A proline in a glycine-containing loop marked the binding site on 30S ribosomal protein S30 from Portibacter (the sequence used may be one domain of it). On one side of this loop lay strands bearing glutamates and a phenylalanine, and on the other a helix rich in basic residues. The binder was an 82-residue minibinder. All structures and binding outcomes here were computed, and none was measured.

Target sequence: MKIIIESPFTIDEASDQQIREKLHSLEEFKMNITQVFLYFKIDDGEANKVANCEIEIHLPGPVIFASDANKDFMKSFHSAFTKAKRQFLKRKEVLKSN

Starting binder: QSEEEEDEEIARRAFEWYAREYGGDYEAAYRSAVEYVKHIEKRGFSYDFDEPEKRIELSPERVERIYRGIDEVYEERLREQQ

Modelled complex:
Amino acid sequence: MKIIIESPFTIDEASDQQIREKLHSLEEFKMNITQVFLYFKIDDGEANKVANCEIEIHLPGPVIFASDANKDFMKSFHSAFTKAKRQFLKRKEVLKSN
Amino acid sequence: QSEEEEDEEIARRAFEWYAREYGGDYEAAYRSAVEYVKHIEKRGFSYDFDEPEKRIELSPERVERIYRGIDEVYEERLREQQ
Repeated sequence: MKIIIESPFTIDEASDQQIREKLHSLEEFKMNITQVFLYFKIDDGEANKVANCEIEIHLPGPVIFASDANKDFMKSFHSAFTKAKRQFLKRKEVLKSN
Repeated sequence: QSEEEEDEEIARRAFEWYAREYGGDYEAAYRSAVEYVKHIEKRGFSYDFDEPEKRIELSPERVERIYRGIDEVYEERLREQQ
């Protein structure tokens, strides 16, 4: 599974490792994931910057995608990941029952 | 393969994938396919379903064709149910 992270800011090593560990946890489900893209963007709000995190999980069929925003970029990642994982597990359960 | 044929294929394959995932619930498949098109519209490109590193660049005209293709496949499947 190939992980590609695009970010307009520097991601510290500890955060990078935590992100990669979380994304790699999806490999246990054997869903033939080929790539995971992680996009961070800075969105200006009311004078406060907000980090948007967008996740794309590439596997056979349409990409699974989710996003969320928070001024703490790691919180935006965790929230987006939770949304993406929920969709990922739903696809697994539907394909399994069919 | 023309751009038109490619766009129709994107639409049909997206719908068919979601239709399989929802066990033939075509309304749920339609909603998911529309959300997929919104996503690739935001990106400006679609990913190949079999070769995800390939990117298909999308103009607004192509996006509109894909939306129409989704509608057409959905309507076709609804007619076949009757």

In the starting model, binder Trp17, Tyr18, Tyr36 and Phe49 gathered around the target's Pro60–Gly61–Pro62 loop. Binder Glu21 paired with target Arg91 on the helix, while His39, Lys42, Arg43 and Tyr47 faced the strands around target Glu54 and Glu56. Each step made replacements in the binder and was compared with the parent, the best design up to that point.

Step 1, Ser32Lys, was predicted to be beneficial. Ser32, in the binder's second helix, had no steady contact, whereas the longer lysine hydrogen-bonded to target Gln87. Binder Trp17 also gained packing against target Arg91 and Val94, and binder Arg20 against Val94, suggesting a closer fit along the target helix. This became the parent.

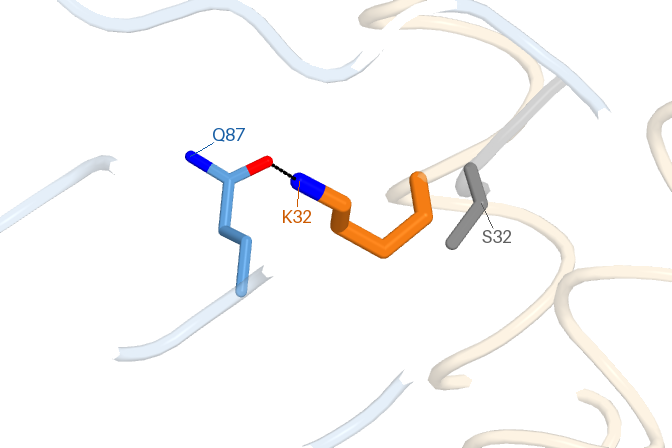
Ser32Lys beside target Gln87, with the old side chain in gray, the new one in orange and target residues in blue. Throughout, dashed lines are the polar contacts of just the one model drawn; some don't hold up in repeat predictions, and the text doesn't count them.

In step 2, Tyr18Trp + Arg20Gln + Pro52Asp was predicted to be strongly deleterious. In the parent, these positions had touched target Pro62, Val94 and His58, respectively. The variant could not be placed reliably on the target, so its contacts were unknown. A bulkier ring at 18 or a less rigid loop at 52 might have contributed.

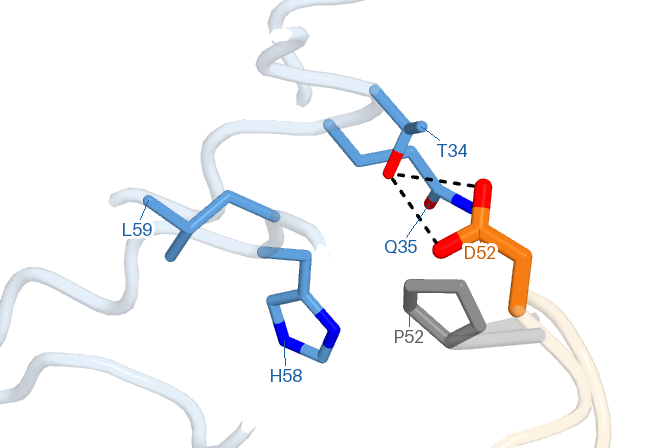
Pro52Asp with target Thr34, Gln35, His58 and Leu59.

Step 3 combined Trp17Val + Tyr36Val + Phe49Lys and was predicted to be deleterious. All three aromatics had packed on the target's proline loop, with Trp17 also reaching Arg91, Val94 and Leu95. Without them the modelled binder moved: Val17 met target Arg20 and Glu21, Val36 met target Glu13, Ala14 and Gln17, and Lys49 grazed target Lys22. Together, the rings seemed to hold the binder at its site.

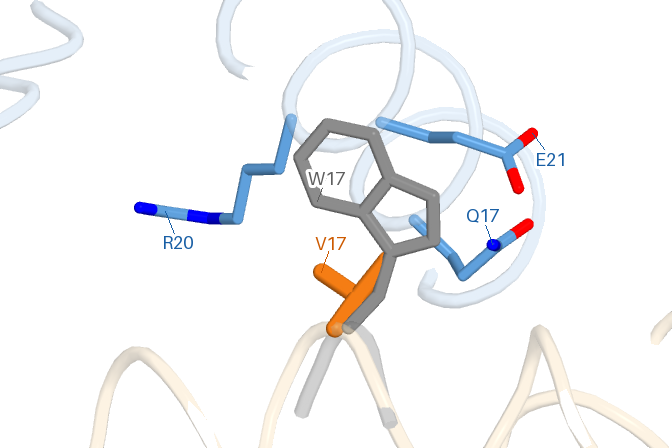
Trp17Val with target Gln17, Arg20 and Glu21, the old binder superimposed on the new pose.

For Arg20Ile + Glu21Trp + Phe49Gln, step 4, the predicted effect was strongly deleterious. No trustworthy binding arrangement emerged. Tryptophan could not reproduce the salt bridge from Glu21 to target Arg91, and glutamine removed a ring that had rested on target Gly61 and Pro62. Neither loss could be separated from the change at 20, opposite target Val94.

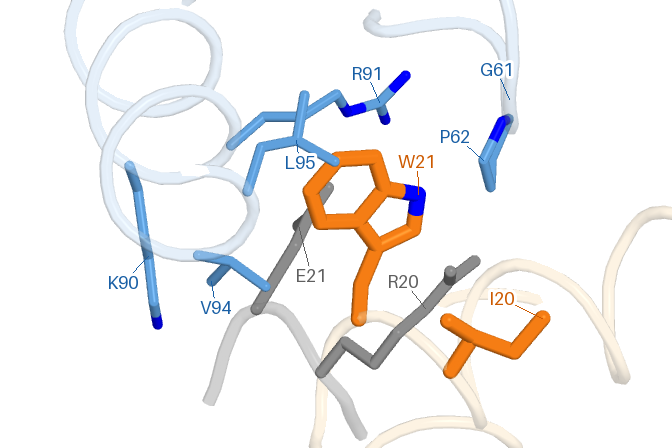
Glu21Trp and Arg20Ile with target Gly61, Pro62, Lys90, Arg91, Val94 and Leu95.

Step 5, Tyr22Phe, was predicted to be neutral. Tyr22, in the first helix, had packed against target Lys90, and phenylalanine only brushed it. The hydroxyl apparently mattered little, and the parent stayed as it was.

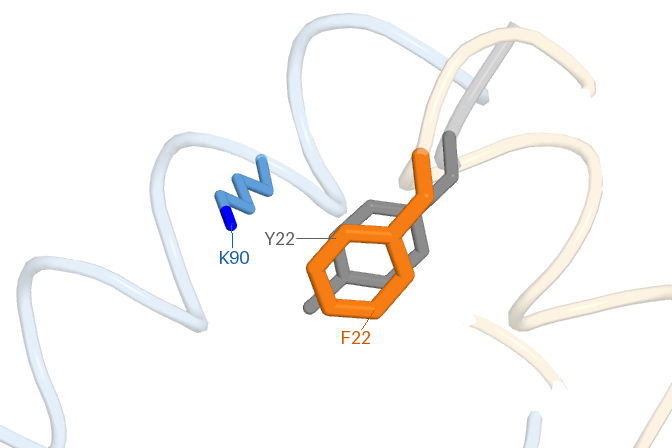
Tyr22Phe beside target Lys90.

Arg20Leu + Tyr67Arg, in step 6, was predicted to be beneficial. Leucine kept the packing on target Val94, plausibly suiting that nonpolar side chain while removing a positive charge near a basic helix. Position 67, in the third helix, had no steady contact either way. Binder Pro52 gained target Pro60, while Tyr47 lost its hydrogen bond to target Glu56 and its packing on Val63. Neither replacement was tested alone, and both were carried forward.

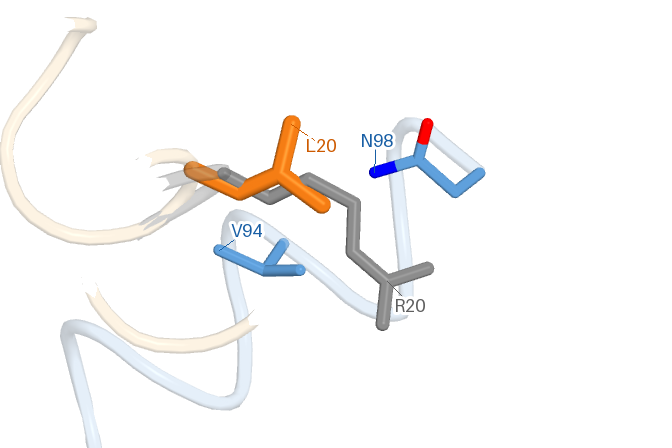
Arg20Leu with target Val94 and Asn98.

Step 7 introduced His39Tyr + Lys42Met + Ile70Val and was predicted to be beneficial. Like histidine, tyrosine hydrogen-bonded to target Glu56 and packed on Phe65; it lost a hydrogen bond to Glu54 but reached Val63. Methionine traded the lysine's salt bridge with target Glu54 for packing on Phe65. Position 70 stayed away from the interface. Covering the strands' hydrophobic patch may have outweighed the lost polar contacts, and this design became the parent.

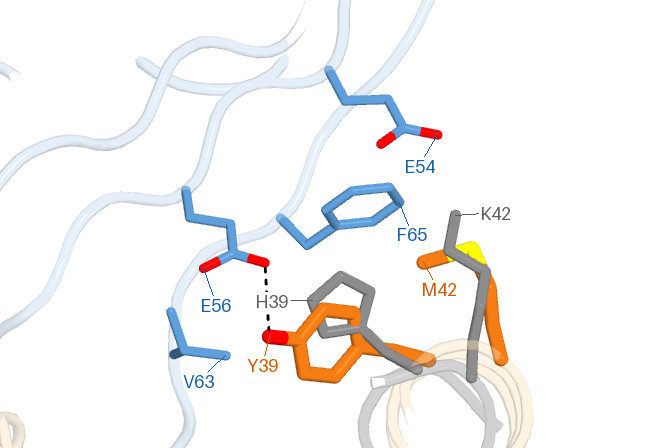
His39Tyr and Lys42Met with target Glu54, Glu56, Val63 and Phe65.

In step 8, Tyr39His + Arg77Tyr was predicted to be deleterious. Histidine retained target Glu56 and Phe65 but no longer reached Val63, a likely cost, although binder Pro52 picked up target Thr34. Neither residue at 77, in the third helix, made steady contact.

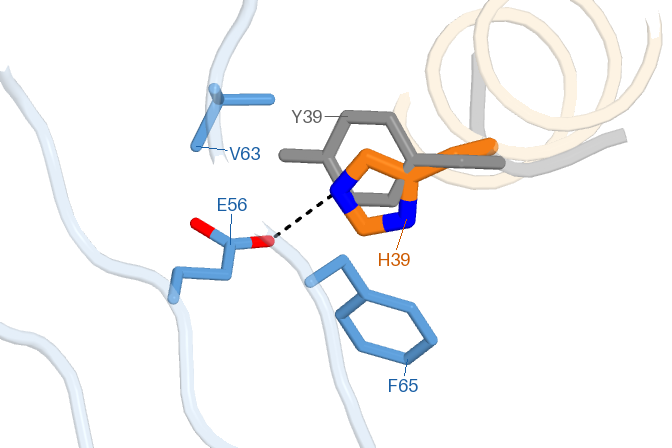
Tyr39His with target Glu56, Val63 and Phe65.

Step 9, Tyr39His + Arg62Met, was predicted to be strongly deleterious. Position 39 again lost target Val63, and binder Met42 also came off Phe65, which binder Glu35 now touched. Binder position 62, in the third helix, had no steady contact before or after, so the contacts did not fully explain the size of the drop.

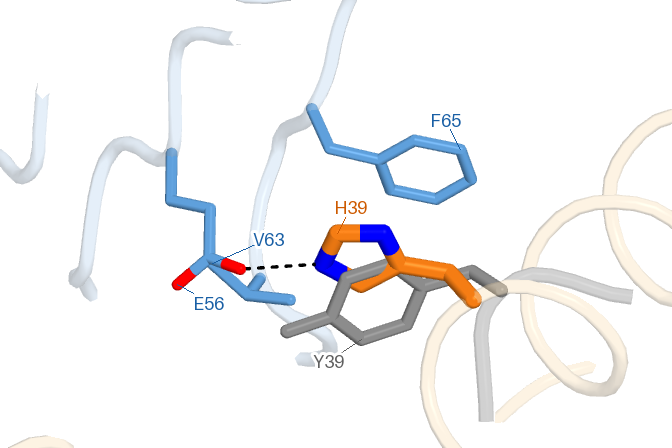
Tyr39His facing target Glu56, Val63 and Phe65.

The prediction for step 10, Glu21Lys + Tyr36Gly + Pro52Phe, was strongly deleterious. The model found no dependable pose. Lysine put a positive charge where glutamate had paired with target Arg91, and glycine removed a ring from target Pro62. Phenylalanine displaced a proline that had fitted against target His58, Leu59 and Pro60, with a backbone hydrogen bond to His58. Any of these could have been responsible.

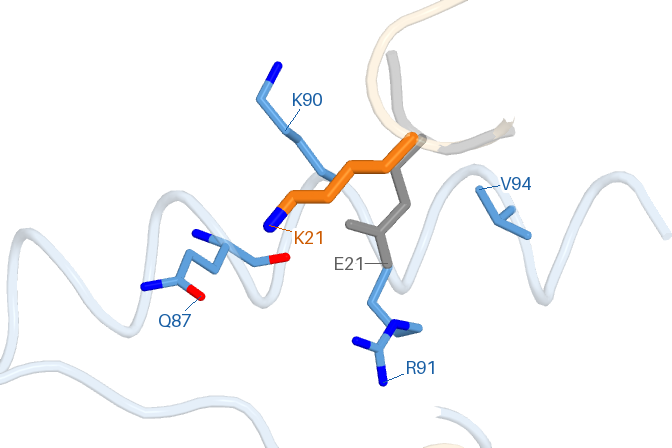
Glu21Lys with target Gln87, Lys90, Arg91 and Val94, the variant superimposed on the earlier design's pose.

Ala14Val + Phe49Leu, step 11, was predicted to be deleterious. In the first helix, valine packed on target Pro62, which alanine had only skimmed. Leucine kept the phenylalanine's packing on target Gly61 and Pro62 and the backbone hydrogen bond to Gly61. The contacts offered no clear explanation, though valine is a poorer helix former and leucine lacks a flat face to lay against the loop.

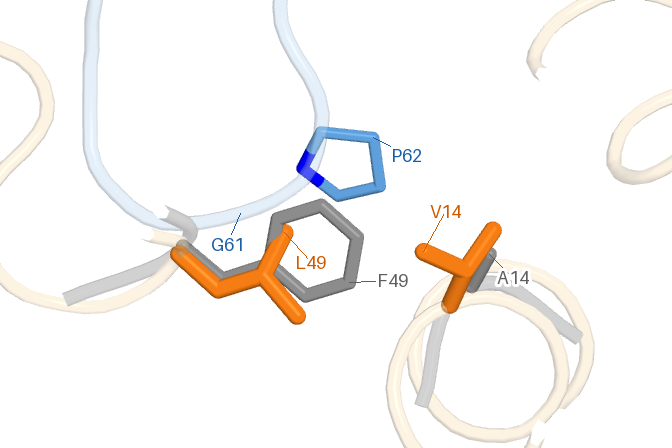
Phe49Leu and Ala14Val with target Gly61 and Pro62.

Step 12 paired Tyr39Gly + Met42Ile and was predicted to be strongly deleterious. The binder's placement became uncertain. Glycine removed the side chain that had spanned target Glu56, Val63 and Phe65, and isoleucine had less reach than the methionine on Phe65. Both replacements could also have destabilized the second helix.

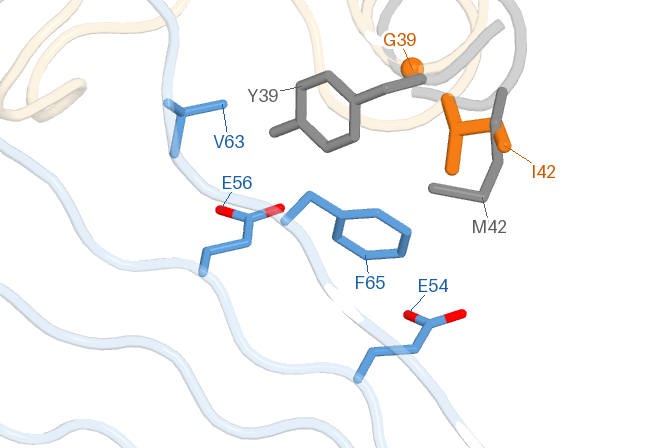
Tyr39Gly and Met42Ile with target Glu54, Glu56, Val63 and Phe65, the variant superimposed on the earlier design's pose.

In step 13, Tyr39His alone was predicted to be deleterious. Histidine kept the hydrogen bond to target Glu56 and the packing on Phe65, but Val63 was lost, as was the backbone hydrogen bond from binder Pro52 to target His58. This isolated tyrosine's advantage in the parent, probably that its larger ring could cover both hydrophobic residues while still bonding to the glutamate.

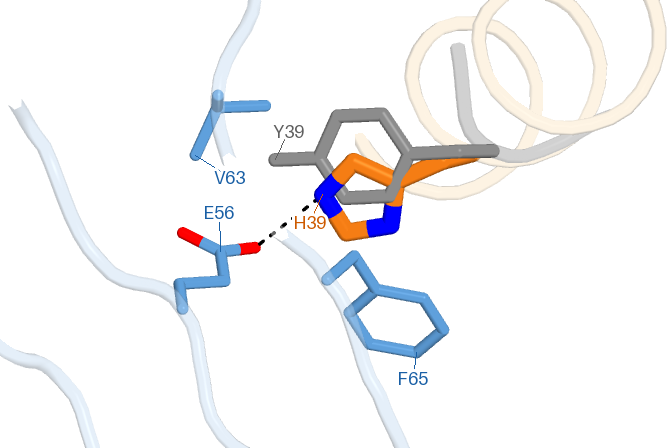
The single replacement Tyr39His with target Glu56, Val63 and Phe65.

Step 14, Glu21Asp + Arg43Leu, was predicted to be strongly deleterious. The shorter aspartate kept the salt bridge to target Arg91 but lost Lys90 and Val94. Leucine escaped the arginine's nearness to the like charge of target Lys41, but gave up salt bridges to Glu54 and Glu56 and packing on target Tyr39. The second helix seemed to shift: binder Lys32, Glu35 and Tyr36 now met target Phe65, while Met42 left it and binder Tyr39 left Val63. Pro52 also lost its hydrogen bond.

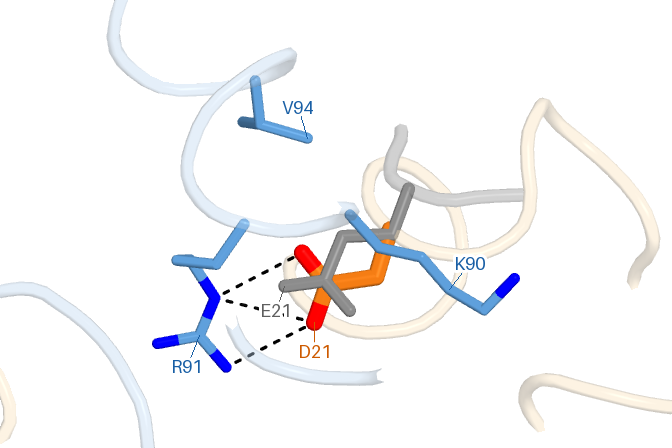
Glu21Asp with target Lys90, Arg91 and Val94.

For step 15, Glu21Gln + Glu53Gln, the predicted effect was deleterious. Gln21 preserved the packing on target Lys90, Arg91 and Val94, but the salt bridge to Arg91 became an ordinary hydrogen bond. Loop position 53 only grazed target Thr34 and Gln35 in either form, and binder Arg43 lost its packing on target Tyr39. The missing charge at 21 was the likelier cause, though it was not isolated.

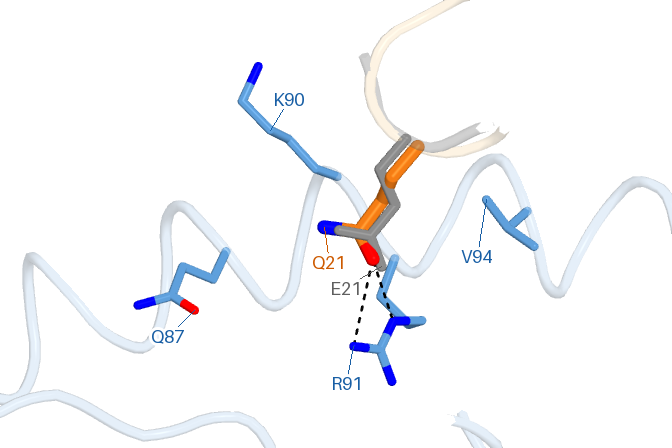
Glu21Gln with target Gln87, Lys90, Arg91 and Val94.

Glu6Leu + Glu27Arg + Tyr39His, step 16, was predicted to be deleterious. Positions 6 and 27, in the first and second helices, had no steady contact before or after. Histidine once more fell short of target Val63, and the outcome resembled that of Tyr39His alone.

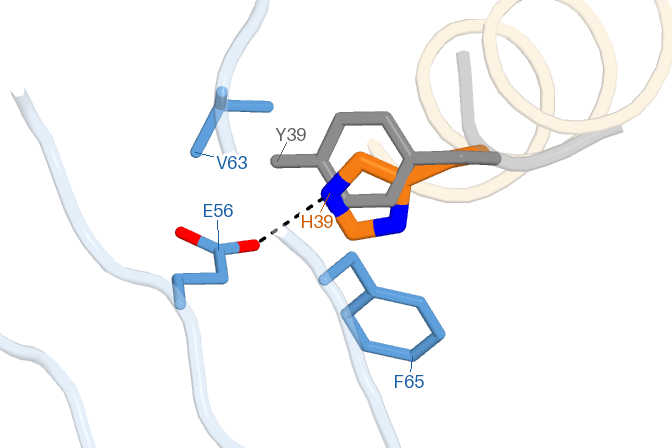
Tyr39His next to target Glu56, Val63 and Phe65.

In step 17, Tyr39Leu + Arg43His + Phe49Tyr was predicted to be strongly deleterious. Leucine covered target Val63 and Phe65 but could not hydrogen-bond to Glu56. His43 did bond to Glu56, but without the arginine's salt bridges, while Tyr49 kept the phenylalanine's loop contacts. Binder Met42 left target Phe65, and Pro52 lost its hydrogen bond to His58 while gaining Thr34. A weaker hold on the target's glutamates was a plausible cause.

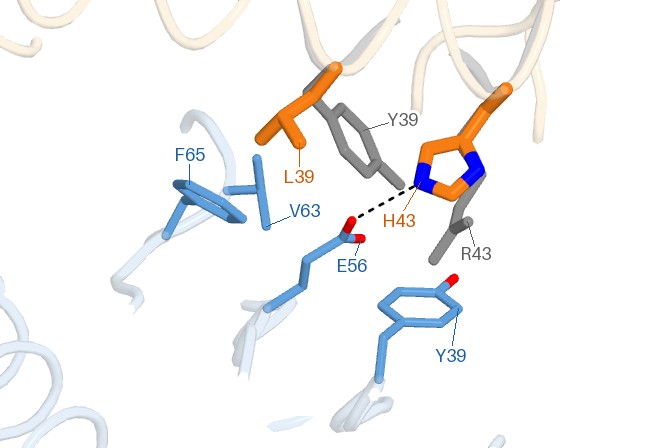
Arg43His and Tyr39Leu with target Tyr39, Glu56, Val63 and Phe65, the old binder superimposed on the new pose.

The best design overall came from step 7 and carried Arg20Leu + Ser32Lys + His39Tyr + Lys42Met + Tyr67Arg + Ile70Val. It was predicted to bind far better than the starting design, with a confidently modelled interface.

Final binder: QSEEEEDEEIARRAFEWYALEYGGDYEAAYRKAVEYVKYIEMRGFSYDFDEPEKRIELSPERVERIRRGVDEVYEERLREQQ

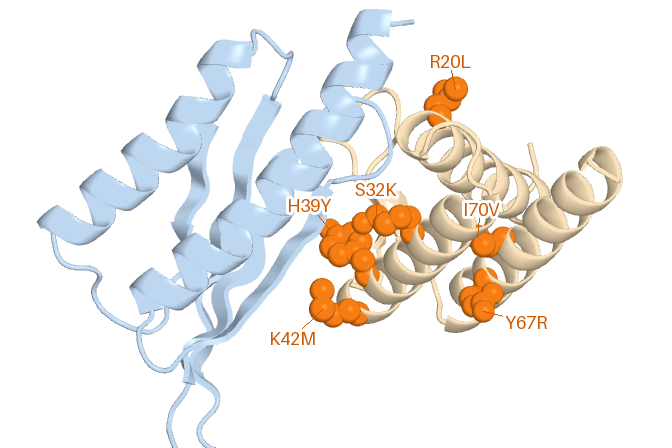
The final complex, with the target in pale blue, the binder in pale orange and side chains that differ from the start as orange spheres.

On this target, the predictions favored aromatic side chains around the Pro60–Gly61–Pro62 loop, supplied by binder Trp17, Tyr18, Tyr36 and Phe49, with Pro52 against target His58. Along the basic helix, they favored a full-length acid, binder Glu21, opposite Arg91, a lysine at 32 reaching Gln87, and Leu20 on Val94. Position 22 accepted tyrosine or phenylalanine. On the strands, the preference was for mixed chemistry: binder Tyr39 bonding to Glu56 while covering Val63 and Phe65, Met42 on Phe65, and Arg43 pairing with Glu54 and Glu56.

The evidence was firmest for Lys32 and Tyr39, each tested by a single replacement; the rest came from combined changes. The predictions argued against stripping the rings from around the proline loop, shortening, neutralizing or reversing the acid at 21, putting a smaller residue at 39, and giving up the arginine at 43.